# Mutating a minibinder against the HKU5 DPUP domain

The target is the DPUP domain of replicase polyprotein 1ab from bat coronavirus HKU5.

Target sequence: TPEQSFINTVIANGGYHCWHLVTGELIVKGVSYRKLLNWSDQTICYADNKFYVVKGQIALPFDSLEKCRTYLTS

Starting binder: LSEAIRKRLERLVQERDKRGFISFALDAFAQLEKILDSKRSSKAQKRRAERNMEEIQAIADRAERSGVEWRN

Predicted complex (target, then binder):
């Protein structure tokens, strides 16, 4: 799936930020993952009504902003 | 970026309130993302939203460069 391909891309990049420096987009299988905020060693991004927290080789999906916020502030 | 939002974010950095900063910044980004996704938004409104996102990120970047020690 596009989401699985995105997660695999994060793993393959080993903690390097792969987002386009000018557009803030990472396109994987035709889906644009838009960077919202870099925070310390984490990148928060958005695609297809889902939010992702990317840290190192891990990308955690959240199906709402509220769940993502709860995770980041716990 | 409105002065109220900028002052609030800068105050949260000054208070070293990590959780407050993240929460407020994400709320702001959610509103700006709605503008970018809307077919009703003009080109100028979208460009302004992008600049606002860049300003919020700049505040976050400056805090990290300064070595802020978050209290939470």
């Amino acid at each position: 799936t596009p989401e699985q391909s995105f997660i695999n891309t994060v793993i393959a990049n080993g903690g390097y930020h792969c987002w386009h420096l000018v557009t803030g987009e990472l396109i994987v299988k035709g889906v644009s993952y838009r960077k919202l905020l870099n925070w310390s060693d984490q990148t928060i991004c958005y695609a297809d009504n889902k939010f992702y927290v990317v840290k190192g080789q891990i990308a955690l999906p959240f199906d709402s902003l509220e769940k993502c916020r709860t995770y980041l502030t716990s | 970026l409105s002065e109220a939002i900028r002052k609030r974010l800068e105050r949260l950095v000054q208070e070293r309130d990590k959780r407050g900063f993240i929460s407020f910044a994400l709320d702001a980004f959610a509103q700006l993302e709605k503008i970018l996704d809307s077919k009703r938004s003009s080109k100028a409104q979208k460009r302004r939203a992008e600049r606002n996102m860049e300003e919020i990120q700049a505040i976050a970047d400056r805090a990290e460069r300064s070595g802020v020690e978050w209290r939470n």

Every structure and outcome here is computed, with nothing measured in an assay.

## 1. R16G/I22L/E64L

The starting binder has no reliable placement, so its contacts are unknown. After R16G/I22L/E64L, is it predicted to bind more or less avidly?

Prediction: More avidly, it seems, making this variant the current lead. Binder L22, in helix 2, rests against target W39, R69 and L72, while binder L64, in helix 3, meets target W39 and S40. The loop glycine makes no lasting contact. Covering the tryptophan with leucines plausibly helps, though no mutation is tested alone.

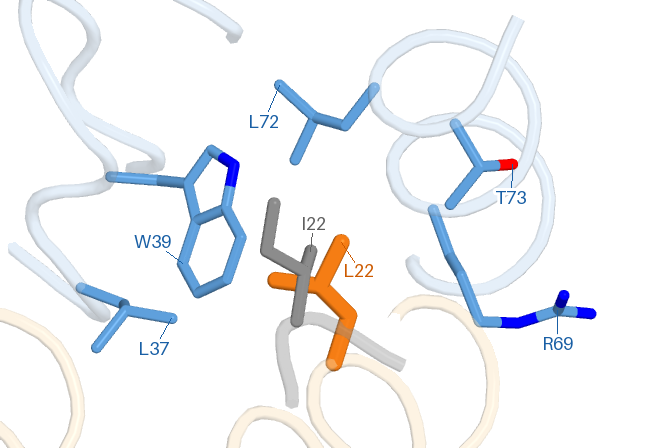
I22L among target L37, W39, R69, L72 and T73, with the old side chain gray, the new one orange and target residues blue. Dashes in these pictures mark polar contacts in a single prediction; the text goes by what most predictions agree on, which may be fewer bonds.

## 2. L36Q

Binder L36, in helix 2, grazes target R34. Is the L36Q variant a predicted improvement over the current lead?

Prediction: No, it's a step backward. The glutamine hydrogen-bonds to target R34, and binder S23 to target R69. These added bonds leave the decline unexplained.

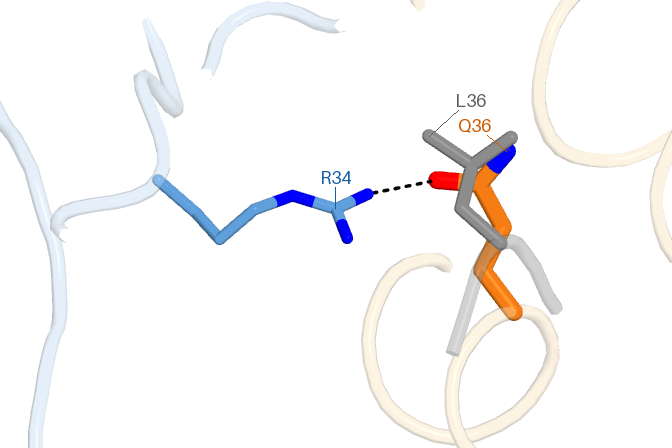
L36Q beside target R34.

## 3. L26V/L36Q/N72L

Binder L26, in helix 2, nestles against target L37, I44 and L65. Binder L36 brushes target R34, and the binder's terminal N72 skims target T73. Is modelled binding worse or better with L26V/L36Q/N72L?

Prediction: Far worse. The binder has no dependable placement. Valine may be too short to reach the hydrophobic patch, but L36Q is already harmful alone, and N72L may contribute.

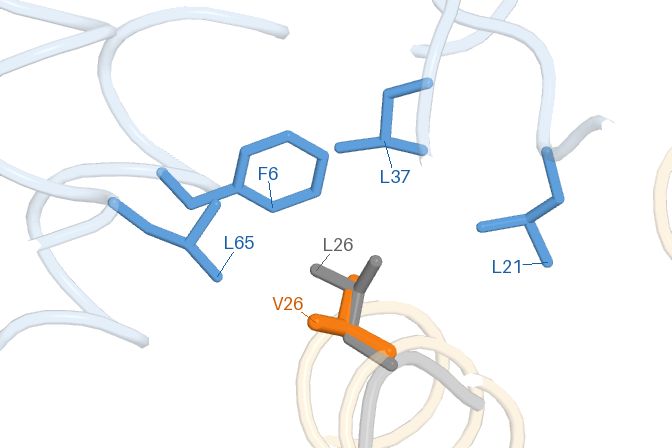
L26V with target F6, L21, L37 and L65, the old binder overlaid on the new pose.

## 4. K18L/R19A/E33Q

In binder helix 2, K18 lies against target W39 and T73 and hydrogen-bonds to the backbone of target L72. Binder R19 touches target T73, and binder E33 forms a salt bridge with target R34. Does K18L/R19A/E33Q render modelled binding less effective?

Prediction: Yes, less effective. Leucine keeps the lysine's packing, alanine only grazes target R69 and T73, and glutamine meets target R34 and Y46. Losing the hydrogen bond and salt bridge may outweigh new packing elsewhere, though the causes cannot be separated.

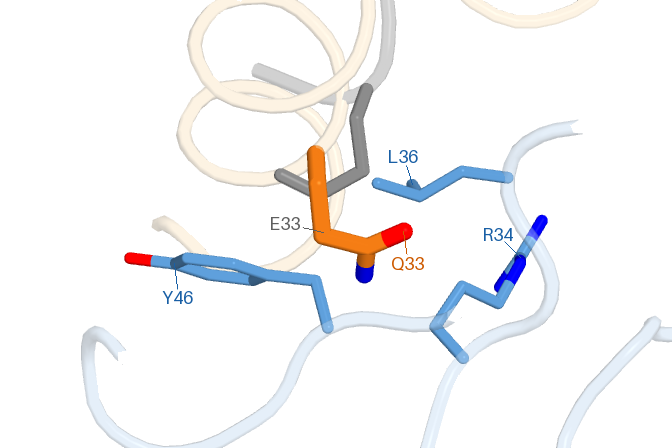
E33Q near target R34, L36 and Y46.

## 5. L22W/E50I/Q57D

Binder L22 sits against target W39, R69 and L72. In binder helix 3, E50 has no stable partner, while Q57 hydrogen-bonds to the backbone of target N38. Is L22W/E50I/Q57D expected to bind less or more avidly than the current lead?

Prediction: Much less avidly. No convincing complex forms. Tryptophan may crowd the leucine's site, and aspartate, shorter and lacking a side-chain amide, may fail to replace the glutamine's bond.

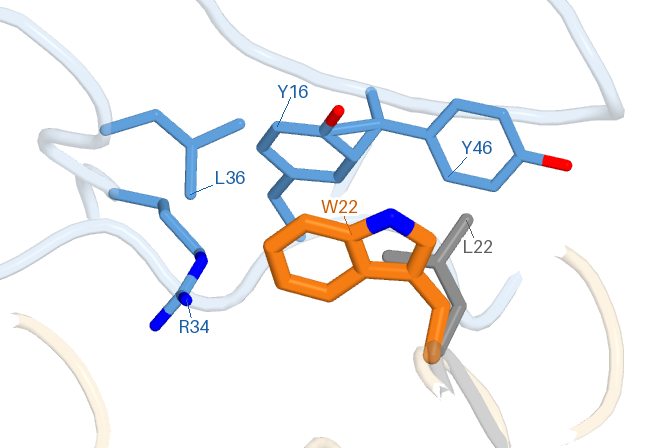
L22W with target Y16, R34, L36 and Y46, the old binder overlaid on the new pose.

## 6. R19Y

Binder R19 leans on target T73. After R19Y, is the binder predicted to bind more or less avidly?

Prediction: Less avidly, it seems. The binder's placement becomes uncertain. A rigid ring may fit poorly where flexible arginine can adapt.

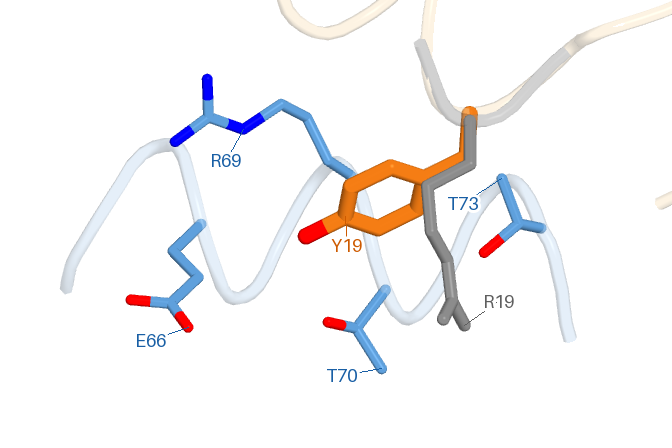
R19Y near target E66, R69, T70 and T73.

## 7. R19A/F29S/K34E

Along binder helix 2, R19 touches target T73, F29 covers target L36 and L37, and K34 has no regular partner. Is R19A/F29S/K34E a predicted improvement over the current lead?

Prediction: Yes, a large improvement, and all three mutations carry forward. Binder S29 sits against target L36 and hydrogen-bonds to its backbone. The alanine skims target R69 and T73, and the glutamate finds no partner. Trading a bulky ring for a small hydrogen-bonding group may let the helix seat better, although F29S is not isolated.

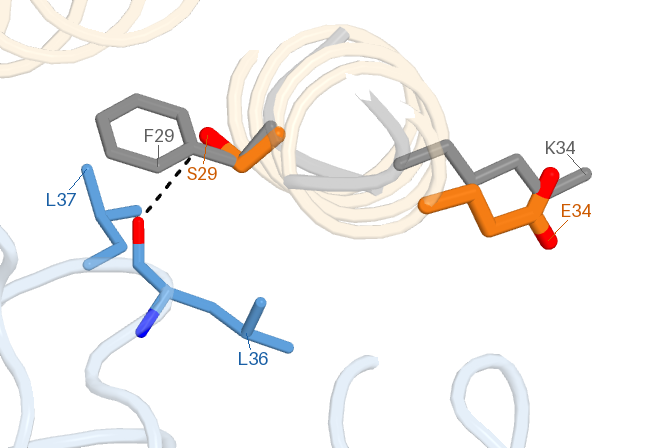
F29S/K34E with target L36 and L37.

## 8. M53Y

Binder M53, in helix 3, rests on target L36. Is modelled binding worse or better with M53Y?

Prediction: Far worse. Tyrosine reaches target K35 and L36. Despite some gains elsewhere, binder E33 loses its salt bridge to target R34, and binder L64 leaves target S40. The ring probably shifts helices that pliable methionine lets settle.

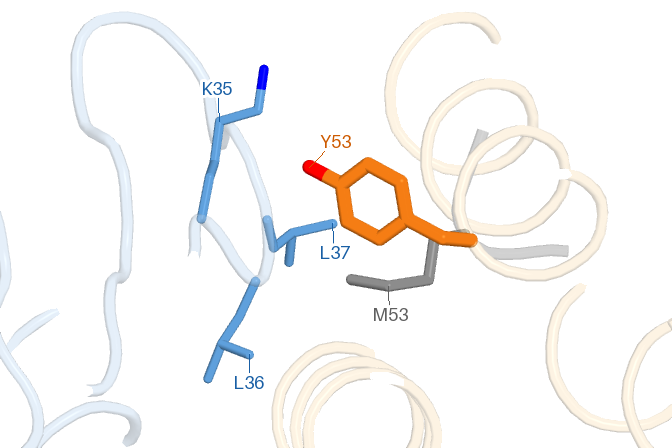
M53Y beside target K35, L36 and L37.

## 9. Q14R/S23T/S66A

Binder S23, in helix 2, brushes target R69, while binder Q14 (helix 1) and S66 (helix 3) make no lasting contact. Does Q14R/S23T/S66A render modelled binding less effective?

Prediction: No, about equally effective, so the current lead stays. Target R69 gains packing from the threonine and a salt bridge from binder D27. However, binder K18 and L22 lose their packing against target T73 and L72 respectively, perhaps cancelling the gains.

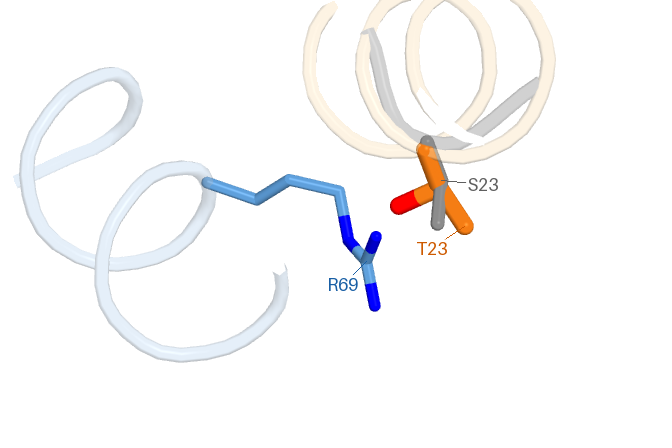
S23T beside target R69.

## 10. S23E/D27M/E33F

In helix 2, binder S23 and D27 graze target R69 and L65 respectively. Binder E33 touches target L36 and pairs with target R34. Is S23E/D27M/E33F expected to bind less or more avidly than the current lead?

Prediction: Less avidly. Glutamate meets target R69, methionine adds little, and phenylalanine lies against target R34, L36 and Y46. Target R34 loses its salt bridges to both binder E33 and D37, which may cost more than the packing repays.

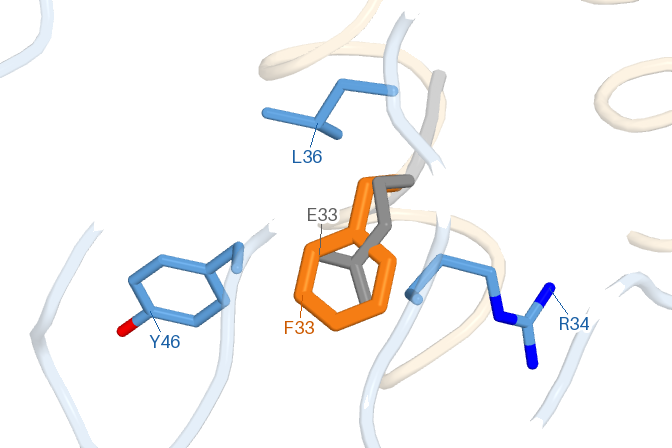
E33F among target R34, L36 and Y46.

## 11. E54D/S66A

Binder E54 and S66, in helix 3, have no persistent target contact. After E54D/S66A, is the binder predicted to bind more or less avidly?

Prediction: More avidly, it seems, and both mutations join the current lead. Neither new residue engages the target consistently, so contacts do not explain the gain.

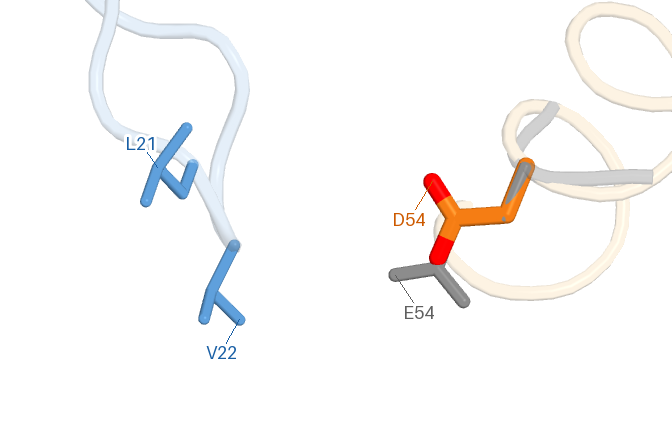
E54D with target L21 and V22.

## 12. A30V

Binder A30, in helix 2, lightly touches target L36 and L65. Is A30V a predicted improvement over the current lead?

Prediction: No, it's on par and is not kept. Valine fits against target L36 and F51, and target R69 gains partners, but binder K18 slips off target T73. These changes may offset one another.

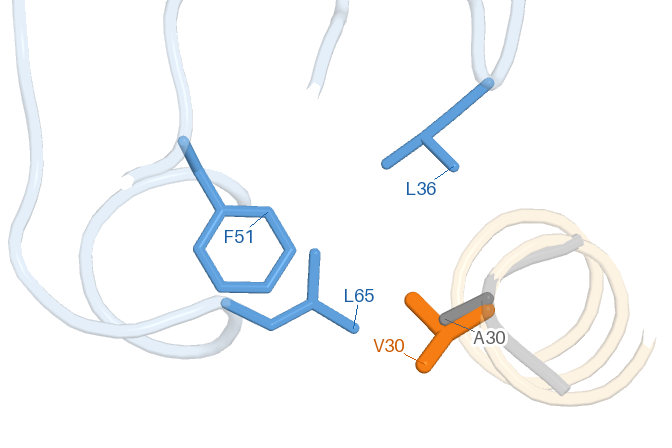
A30V near target L36, F51 and L65.

## 13. K18S/L22Q

Binder K18 and L22 both lie against target W39, also touching target T73 and L72 respectively. Is modelled binding worse or better with K18S/L22Q?

Prediction: Far worse. The binder cannot be placed reliably. Short serine and polar glutamine probably strip hydrocarbon cover from target W39, though their separate effects are unknown.

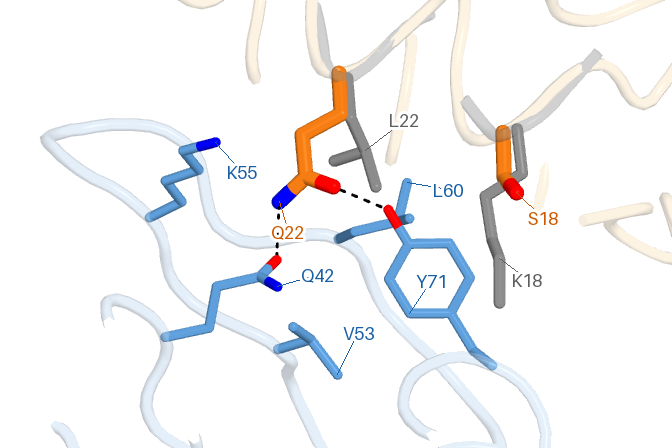
K18S/L22Q with target Q42, V53, K55, L60 and Y71, the old binder overlaid on the new pose.

## 14. E50L

Binder E50, in helix 3, now skims target V22 and T23. Does E50L render modelled binding less effective?

Prediction: No, more effective, and the mutation is kept. Leucine settles against target T23, suggesting that this loop suits a nonpolar neighbor better than a charged one. The earlier E50I came with other mutations, so it cannot test that idea. Binder E33 also gains contact with target Y46 while losing its salt bridge to target R34.

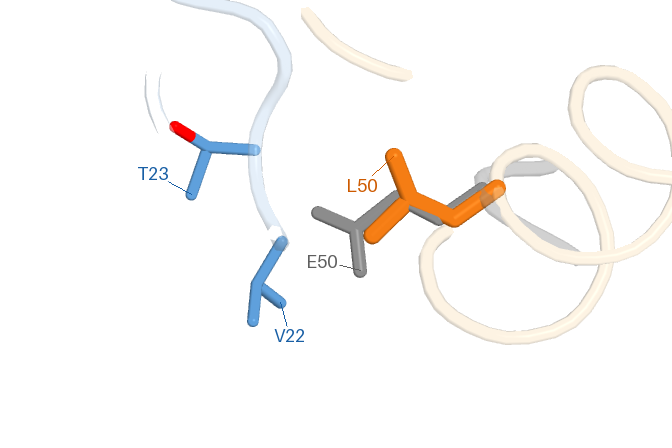
E50L beside target V22 and T23.

## What this target wants from a binder

The best design carries R16G/R19A/I22L/F29S/K34E/E50L/E54D/E64L/S66A and is predicted to bind far better than the start.

Final binder: LSEAIRKRLERLVQEGDKAGFLSFALDASAQLEEILDSKRSSKAQKRRALRNMDEIQAIADRALRAGVEWRN

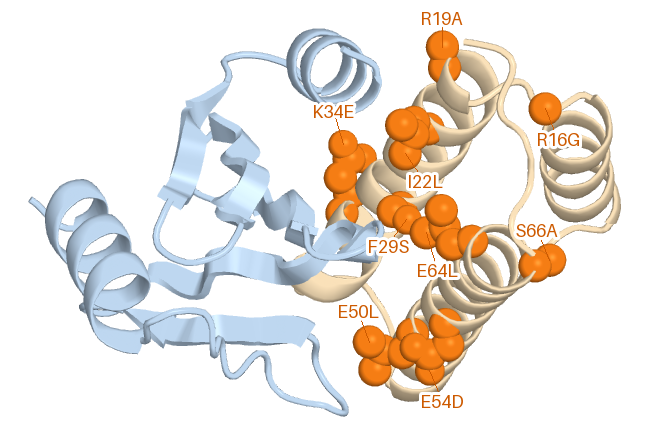
The final complex, with the target pale blue, the binder pale orange and side chains that differ from the start as orange spheres.

The predictions favor hydrocarbon around target W39, supplied by binder F21, L22, A60, L64, W70 and the long stem of K18. They also favor leucine at binder position 26 against target L37, I44 and L65, flexible methionine at 53 against target L36, and leucine at 50 against target T23.

The favored polar residues are binder K18, S29 and Q57, which hydrogen-bond to the backbones of target L72, L36 and N38 respectively. Target R34 appears to prefer an acidic partner: binder D37 keeps that salt bridge, while binder E33 ends up contributing packing.

The predictions discourage tyrosine at binder positions 19 and 53 and glutamine at 36. Less certainly, because the mutations came in groups, they discourage shortening binder L26, making L22 bulky or polar, and replacing K18, E33 or Q57. Added contacts alone do not reliably improve predicted binding.